Side-chain swaps in a nanobody against NifT

The target is the nitrogen fixation protein NifT from Bacillaceae: MLYMKVTRNFDVKTEKQTFEFIKGKLYPIETMVEDTITVVVDDPTGYWGGRIRLSMTNEADFIIVAHPQAQV

The starting nanobody, numbered sequentially along its chain: QVQLQESGGGLVQAGGSLRLSCAAAGRISSFNDVGWFRQAPGKEREFVGTMDMLTGITYYADSVKGRFIISRDNAKNTVYLQMNSLKPEDTAVYYCAALKVPRYTNEQETYWGQGTQVTVSS

This is the structural model for those sequences.
């Protein structure tokens, strides 16, 4: 299973809310196709079922890992 | 610029079925995701389900899983929500939404339809 590991805090702004992604945390990747990934956050009934799509062309703030590493 | 139009809402008895349609003025396949949301009176809009427009993979809220099915017809530029085994609790205005993730930004672009009323009587 692939994970997004956050290397620098960043936010994703939506119409109604801002999602914060925290340095050192791992977020499961549900899909990775072309130049986007979809990660799972702890809000399954809110924004798009807790799925946040991110552009991989803006990956200064995260890396993709195949095995979870020790948590920070 | 982008216009989404829902149709197919109406009044239905509990246990019945309806199919909602979402049509786009532009190419609906150009969005990353197309999904359905609903809002009952006095409540916040809640997620119903979504389709990844590249892979066709779908995700549903637990409250509708097994009863609602999202599909698409690329030739008609339309995404559908098939609602089966309807309950009075499914009564709401249903919205189609489309998501575009622009290259080189962290901002999510969401486009909403005007909504279609679904009323399920007991």
């Amino acid at each position: 299973m692939l994970y997004m590991k956050v290397t620098r805090n960043f936010d994703v702004k939506t119409e109604k809310q801002t999602f914060e992604f925290i340095k050192g945390k791992l977020y499961p990747i549900e899909t990775m196709v072309e130049d986007t990934i979809t990660v799972v956050v702890d809000d399954p009934t809110g924004y798009w079922g807790g799925r946040i799509r991110l552009s991989m062309t803006n990956e200064a703030d995260f890396i993709i890992v195949a095995h979870p590493q020790a948590q920070v | 610029q982008v216009q989404l139009q829902e149709s197919g809402g109406g009044l239905v008895q509990a246990g019945g079925s309806l199919r909602l349609s979402c049509a786009a003025a532009g190419r609906i396949s150009s969005f990353n995701d197309v999904g359905w949301f609903r809002q009952a009176p006095g409540k916040e809009r809640e997620f119903v389900g979504t389709m990844d427009m590249l892979t066709g993979i779908t995700y549903y809220a637990d409250s509708v899983k097994g009863r609602f099915i999202i599909s698409r017809d690329n030739a008609k530029n339309t995404v559908y929500l098939q609602m089966n085994s309807l309950k009075p609790e499914d009564t709401a205005v249903y919205y189609c939404a489309a998501l575009k993730v622009p290259r080189y930004t962290n901002e999510q672009e969401t486009y909403w339809g005007q909504g279609t009323q679904v009323t399920v009587s007991s």

All structures and binding outcomes here are computational estimates, and none has been measured.

Does the binder swap Gln108Glu rate as positive, negative or null for predicted affinity?

Result: Strongly negative, most likely. In CDR3, Gln108 rests against the target's Val12, Thr14 and Tyr47, pairs backbone to backbone with Lys13, and hydrogen-bonds to the backbone of Arg53. With glutamate, the complex cannot be modelled reliably. A likely reason is that glutamate lacks the amide's hydrogen-bond donor and puts a charge in a snug site. The starting design remains the parent sequence.

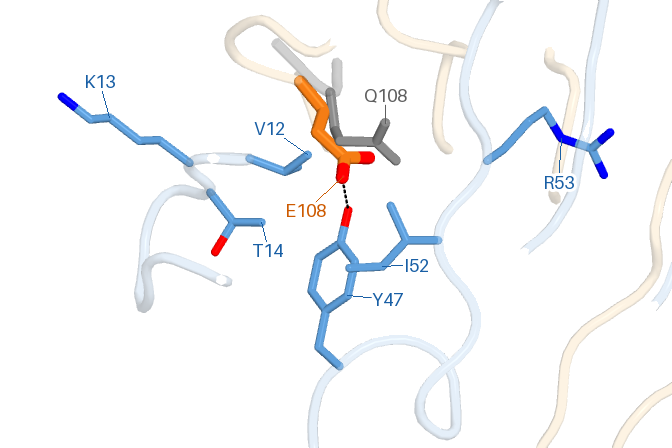
Gln108Glu near the target's Val12, Lys13, Thr14, Tyr47 and Arg53, with the old side chain gray, the new one orange and target residues blue. In every panel, a dashed line is a polar contact in that particular model; the text follows the consensus of the predictions, so the two can differ.

Up, down or flat: where does predicted binding go after Asn32His?

Result: Down. Asn32, in CDR1, lies against the target's Arg53, whereas histidine meets Thr36 instead, and the binder's Gln108 loses touch with target Thr14. The ring may be too bulky to sit where asparagine does, so Asn32 stays.

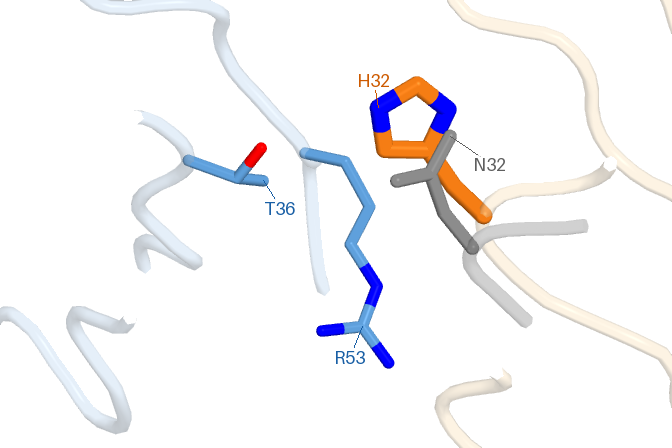
Asn32His with the target's Thr36 and Arg53.

Should the mutant carrying Tyr104Lys and Thr110Ile bind worse than the parent sequence?

Result: No, it is predicted to bind about the same. In CDR3, Tyr104 leans on the target's Thr57, while lysine finds no lasting partner. Thr110 only grazes the target, and isoleucine settles against its Tyr47. Binder Glu44 gains a salt bridge to target Lys16, but Gln108 loses its links to target Lys13 and Thr14. Gains and losses may cancel, and neither swap is kept.

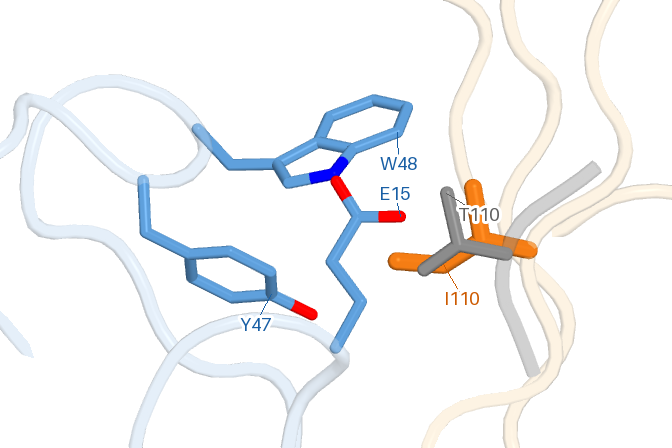
Thr110Ile with the target's Glu15, Tyr47 and Trp48.

Consider Val101Asp. Does it raise, lower or preserve predicted binding?

Result: It lowers it. Val101, in CDR3, sits against the target's Arg53. Although aspartate could in principle pair with an arginine, this mutant yields no dependable bound structure. The spot seems to call for nonpolar contact, and valine stays.

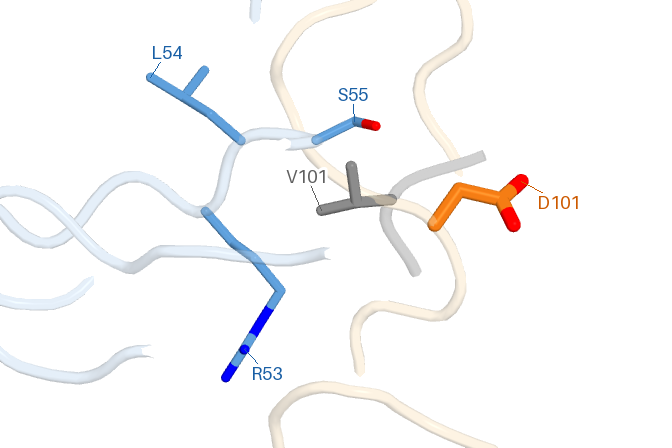
Val101Asp with the target's Arg53, Leu54 and Ser55.

Is the mutant with Arg103Pro and Thr110Val going to bind worse?

Result: No, it is predicted to bind better. Arg103 gives up a salt bridge to the target's Asp35, and proline merely brushes Ser55 and Thr57. Val110, like threonine, skims target Glu15, Tyr47 and Trp48, while Gln108 loses its links to target Lys13 and Thr14. These contacts do not explain the gain. Proline may stiffen CDR3 helpfully, but neither swap can be credited alone. Both enter the parent sequence.

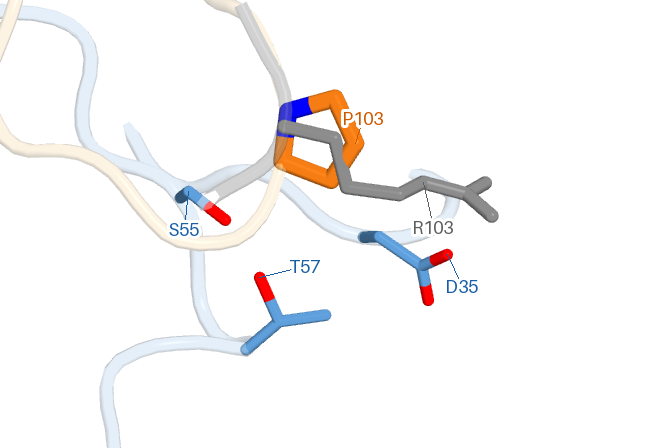
Arg103Pro with the target's Asp35, Ser55 and Thr57.

Do Asp52Trp and Pro103His together compromise binding?

Result: Yes, predicted binding is badly compromised, and no trustworthy complex emerges. Asp52, in CDR2, forms a salt bridge with the target's Arg53, which a bulky, neutral tryptophan cannot replace. Pro103 has little target contact but may shape its loop. Either change could be responsible, and both are dropped.

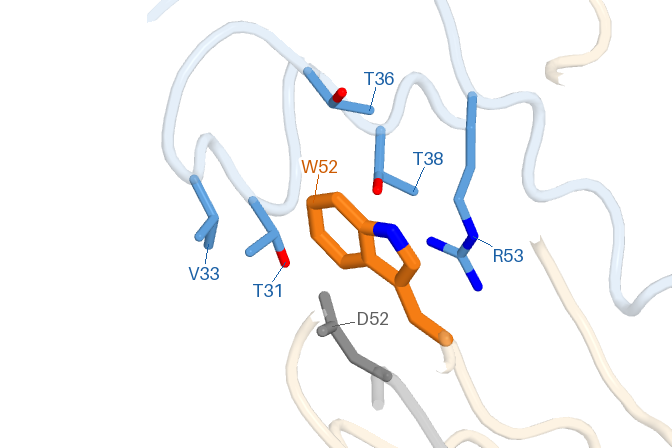
Asp52Trp with the target's Thr31, Val33, Thr36, Thr38 and Arg53.

Is Thr105Ser positive, negative or null for predicted affinity?

Result: Null, most likely. Thr105, in CDR3, only grazes the target's Ser55, and serine has similarly faint contact with Ser55 and Asn58. The lost methyl group apparently does little for the interface. The parent sequence keeps threonine.

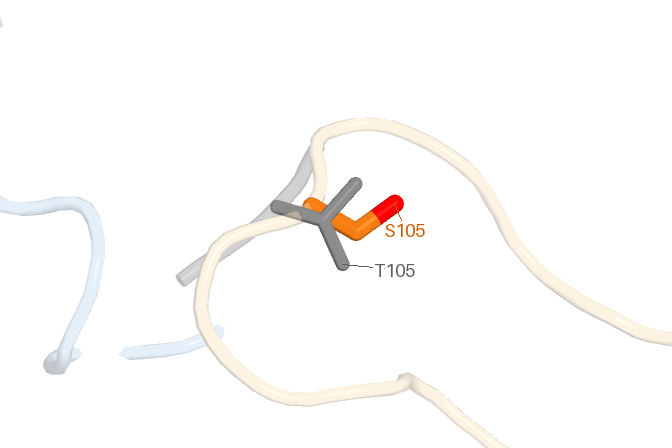
Thr105Ser, with no target residue near enough to be drawn.

After Leu54Phe, is predicted binding up, down or flat?

Result: Flat. In CDR2, leucine and phenylalanine both rest on the target's Val33 and Glu34. The ring seems to have room but finds no new partner, and the swap is not kept.

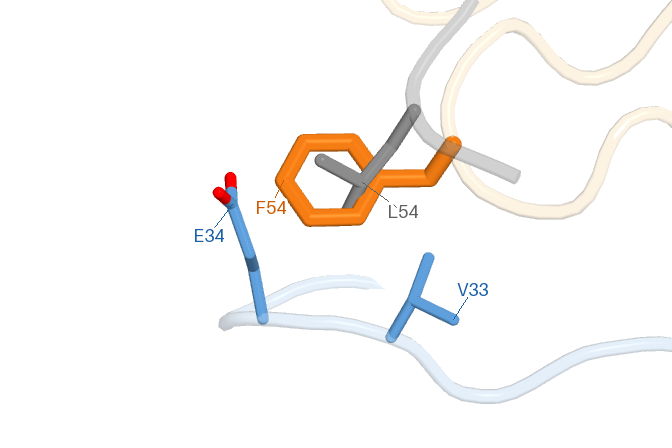
Leu54Phe with the target's Val33 and Glu34.

Should the Leu99Phe mutant bind worse than the parent sequence?

Result: Yes, it is predicted to bind far worse. Leu99, in CDR3, presses against the target's Trp48, as do the binder's Asp33, Phe37, Phe47, Thr50 and Ala97. With phenylalanine, the binder cannot be placed with confidence. A larger, rigid ring probably crowds this pocket, so leucine stays.

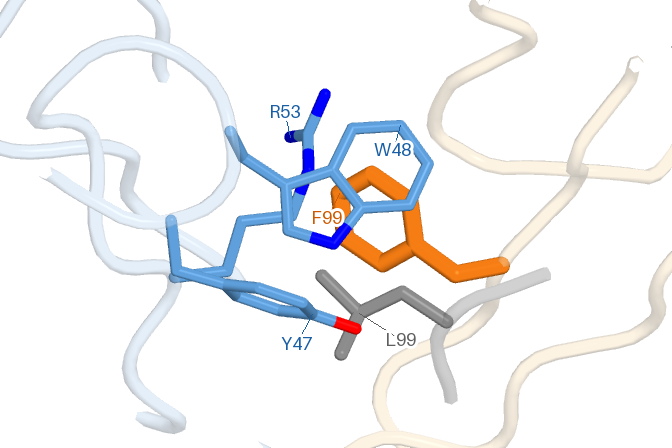
Leu99Phe with the target's Tyr47, Trp48 and Arg53.

Take Ala98Pro with Val101Tyr. Does the pair raise, lower or preserve predicted binding?

Result: It lowers it sharply, leaving no credible bound arrangement. Ala98 lies at the fringe of the target's Trp48, and Val101 now nestles against target Arg53, Leu54 and Ser55. Proline could distort the base of CDR3 and tyrosine could overfill valine's space, but their effects cannot be separated. Neither is kept.

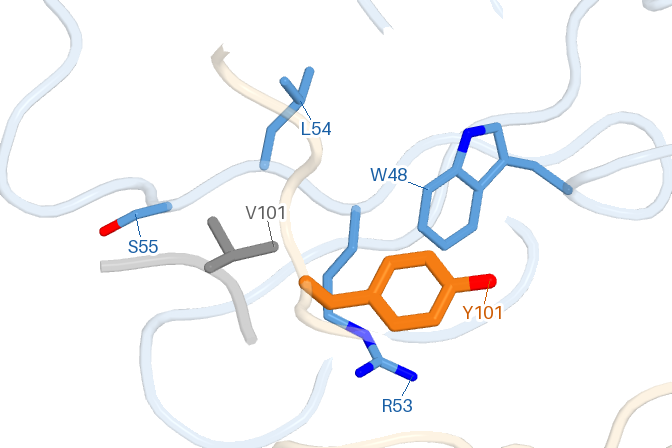
Val101Tyr with the target's Trp48, Arg53, Leu54 and Ser55.

Is the Asn106Asp mutant going to bind worse?

Result: Yes, it is expected to bind worse. Both side chains hydrogen-bond from CDR3 to the target's Asn58, so no lost contact accounts for the drop. The new negative charge may be repelled by the target's nearby Asp11 and Asp61. The parent sequence is unchanged.

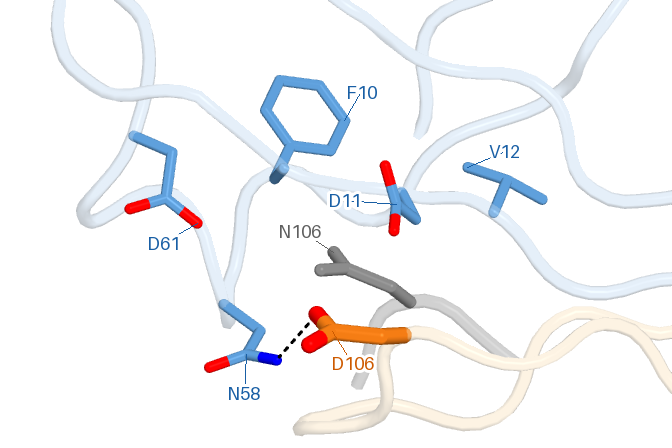
Asn106Asp with the target's Phe10, Asp11, Val12, Asn58 and Asp61.

Is binding compromised by Leu54Asn combined with Pro102Val?

Result: No, predicted binding is intact, at about the same level. Asn54 still touches the target's Val33 but lets go of Glu34, and valine at 102 skims target Ser55 just as proline does. Binder Leu99 and Asn106 pick up contacts with target Arg53 and Phe10, respectively. Both swapped positions look tolerant, though neither change is adopted.

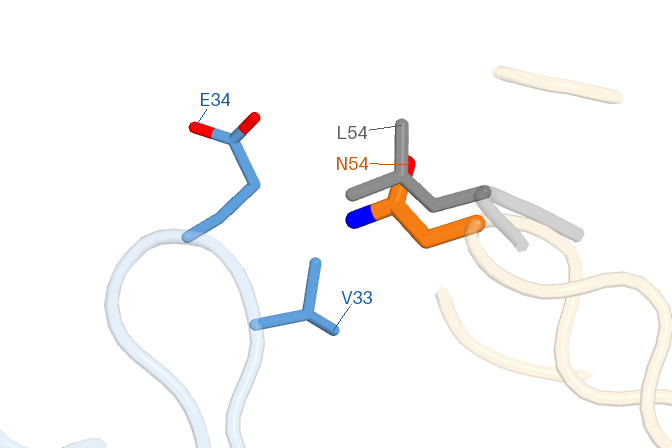
Leu54Asn with the target's Val33 and Glu34.

How does Asn106Arg rate for predicted affinity: positive, negative or null?

Result: Positive, most likely. Arginine trades the hydrogen bond to the target's Asn58 for salt bridges with Glu59 and Asp61, contact with Phe10 and a hydrogen bond to the Ser55 backbone. Binder Pro103 and Tyr104 also gain contacts with target Thr57 and Asn58, though Tyr104 loses a backbone hydrogen bond to Thr57. A long, positive side chain appears to suit this acidic patch, which also fits the decline with aspartate. Arg106 joins the parent sequence.

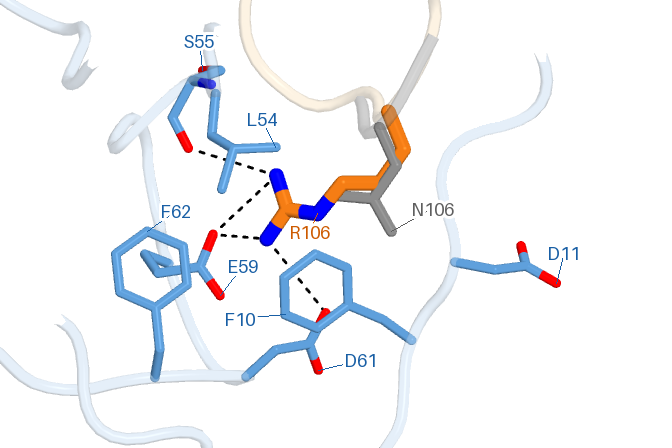
Asn106Arg with the target's Phe10, Ser55, Glu59 and Asp61.

Up, down or flat: what is predicted for binding after Tyr104Gly?

Result: Up. Glycine keeps the backbone hydrogen bond to the target's Ser55 but gives up tyrosine's contacts with Thr57 and Asn58. Binder Arg106 loses its own bond to Ser55, and Val110 loses contact with target Tyr47. Lost contacts cannot explain a gain; perhaps glycine lets the loop turn with less strain. Gly104 is carried forward.

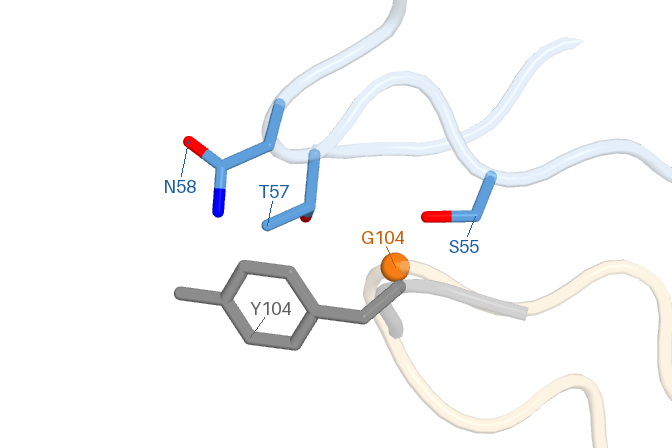
Tyr104Gly with the target's Ser55, Thr57 and Asn58.

Should the mutant with Tyr59Glu and Gln108Ile bind worse than the parent sequence?

Result: Yes, it is predicted to be weaker. Tyr59, in CDR2, covers the target's Gly49 and Arg51. Glutamate forms a salt bridge with Arg51, but leaves Gly49 and sits close to the like-charged target Glu30. Ile108 touches target Val12 and Thr14 and pairs with the Lys13 backbone, yet loses glutamine's hydrogen bonds to Tyr47 and the Arg53 backbone. Repulsion or lost bonds could each outweigh the contacts gained here and elsewhere. Both swaps are discarded.

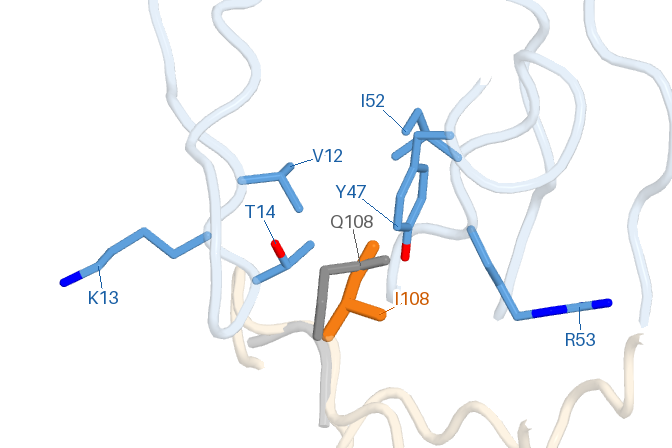
Gln108Ile with the target's Val12, Lys13, Thr14, Tyr47 and Arg53.

Consider Val101Ser. Is predicted binding raised, lowered or preserved?

Result: It is greatly lowered. Valine fits against the target's Arg53 and Ser55, and with serine the modelled complex becomes unreliable. A small polar group probably cannot supply the same close nonpolar fit, so valine remains.

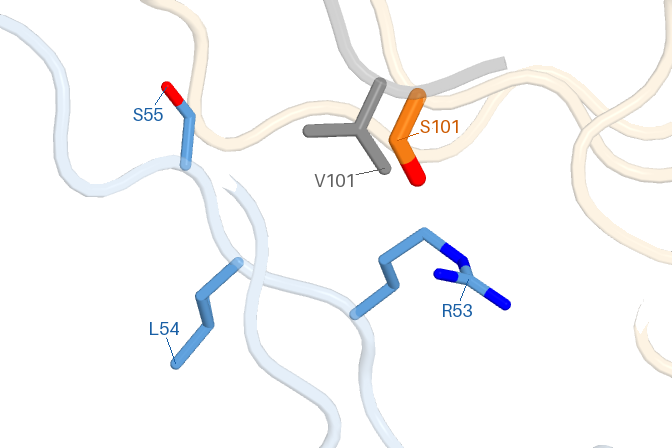
Val101Ser with the target's Arg53, Leu54 and Ser55.

Is the Ala97Met mutant going to bind worse?

Result: Yes, the prediction is worse. Both residues touch the target's Trp48 from the base of CDR3. With methionine, binder Trp112 gains contact with target Glu15, but Gln108 loses its hydrogen bond to target Tyr47. The longer side chain may nudge the pocket out of register, and alanine stays.

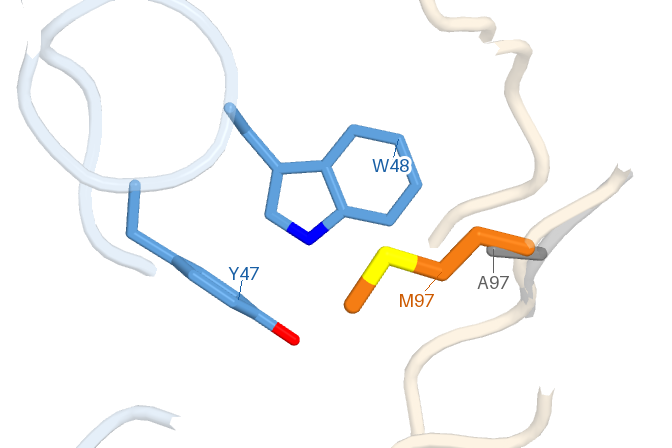
Ala97Met with the target's Tyr47 and Trp48.

Does Val101Leu compromise binding?

Result: Yes, predicted binding is compromised. Leucine keeps the contacts with the target's Arg53 and Ser55 and adds Leu54, and binder Ile57 reaches target Thr31. However, binder Pro103 and Gln108 part from target Thr57 and Val12. Together with the other swaps here, this suggests that valine's compact shape matters as well as its nonpolar character. It stays.

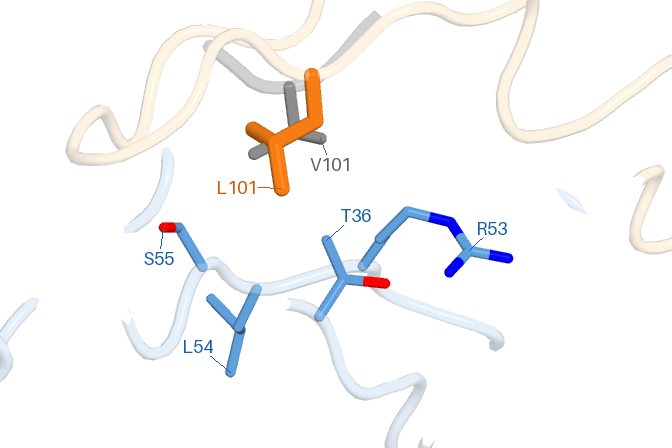
Val101Leu with the target's Thr36, Arg53, Leu54 and Ser55.

The best design carries Arg103Pro, Tyr104Gly, Asn106Arg and Thr110Val, and is predicted to bind far better than the start, with a confidently modelled interface: QVQLQESGGGLVQAGGSLRLSCAAAGRISSFNDVGWFRQAPGKEREFVGTMDMLTGITYYADSVKGRFIISRDNAKNTVYLQMNSLKPEDTAVYYCAALKVPPGTREQEVYWGQGTQVTVSS

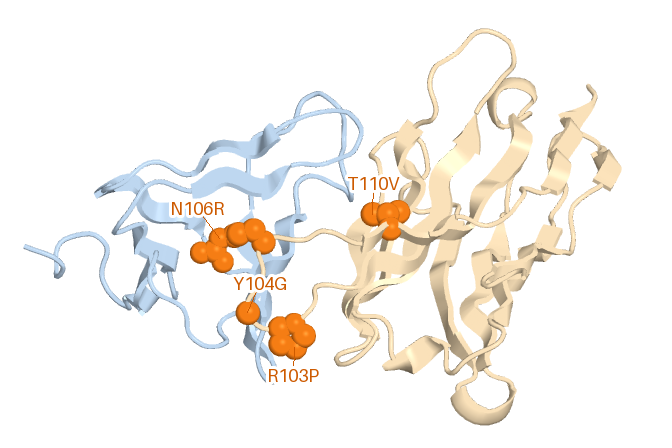
The whole final complex, with the target pale blue, the binder pale orange and side chains that differ from the start as orange spheres.

What does NifT want from a binder? The predictions favor a close-fitting pocket for its Trp48, lined by binder Asp33, Phe37, Phe47, Thr50, Ala97 and Leu99. For its Arg53, they favor acidic partners at binder positions 33 and 52, flanked by Asn32 and a compact, nonpolar Val101. The neutral amide of binder Gln108 supplies hydrogen bonds to target Tyr47 and the Arg53 backbone, Tyr59 covers target Gly49 and Arg51, and a long, positive Arg106 meets target Glu59 and Asp61. Glycine is favored at binder position 104, as is the pairing of Pro103 with Val110, while positions 54, 102 and 105 appear forgiving. The predictions argue against extra bulk at binder positions 32, 97 and 99, polar or larger replacements at 101, and negative charge at 106 or 108.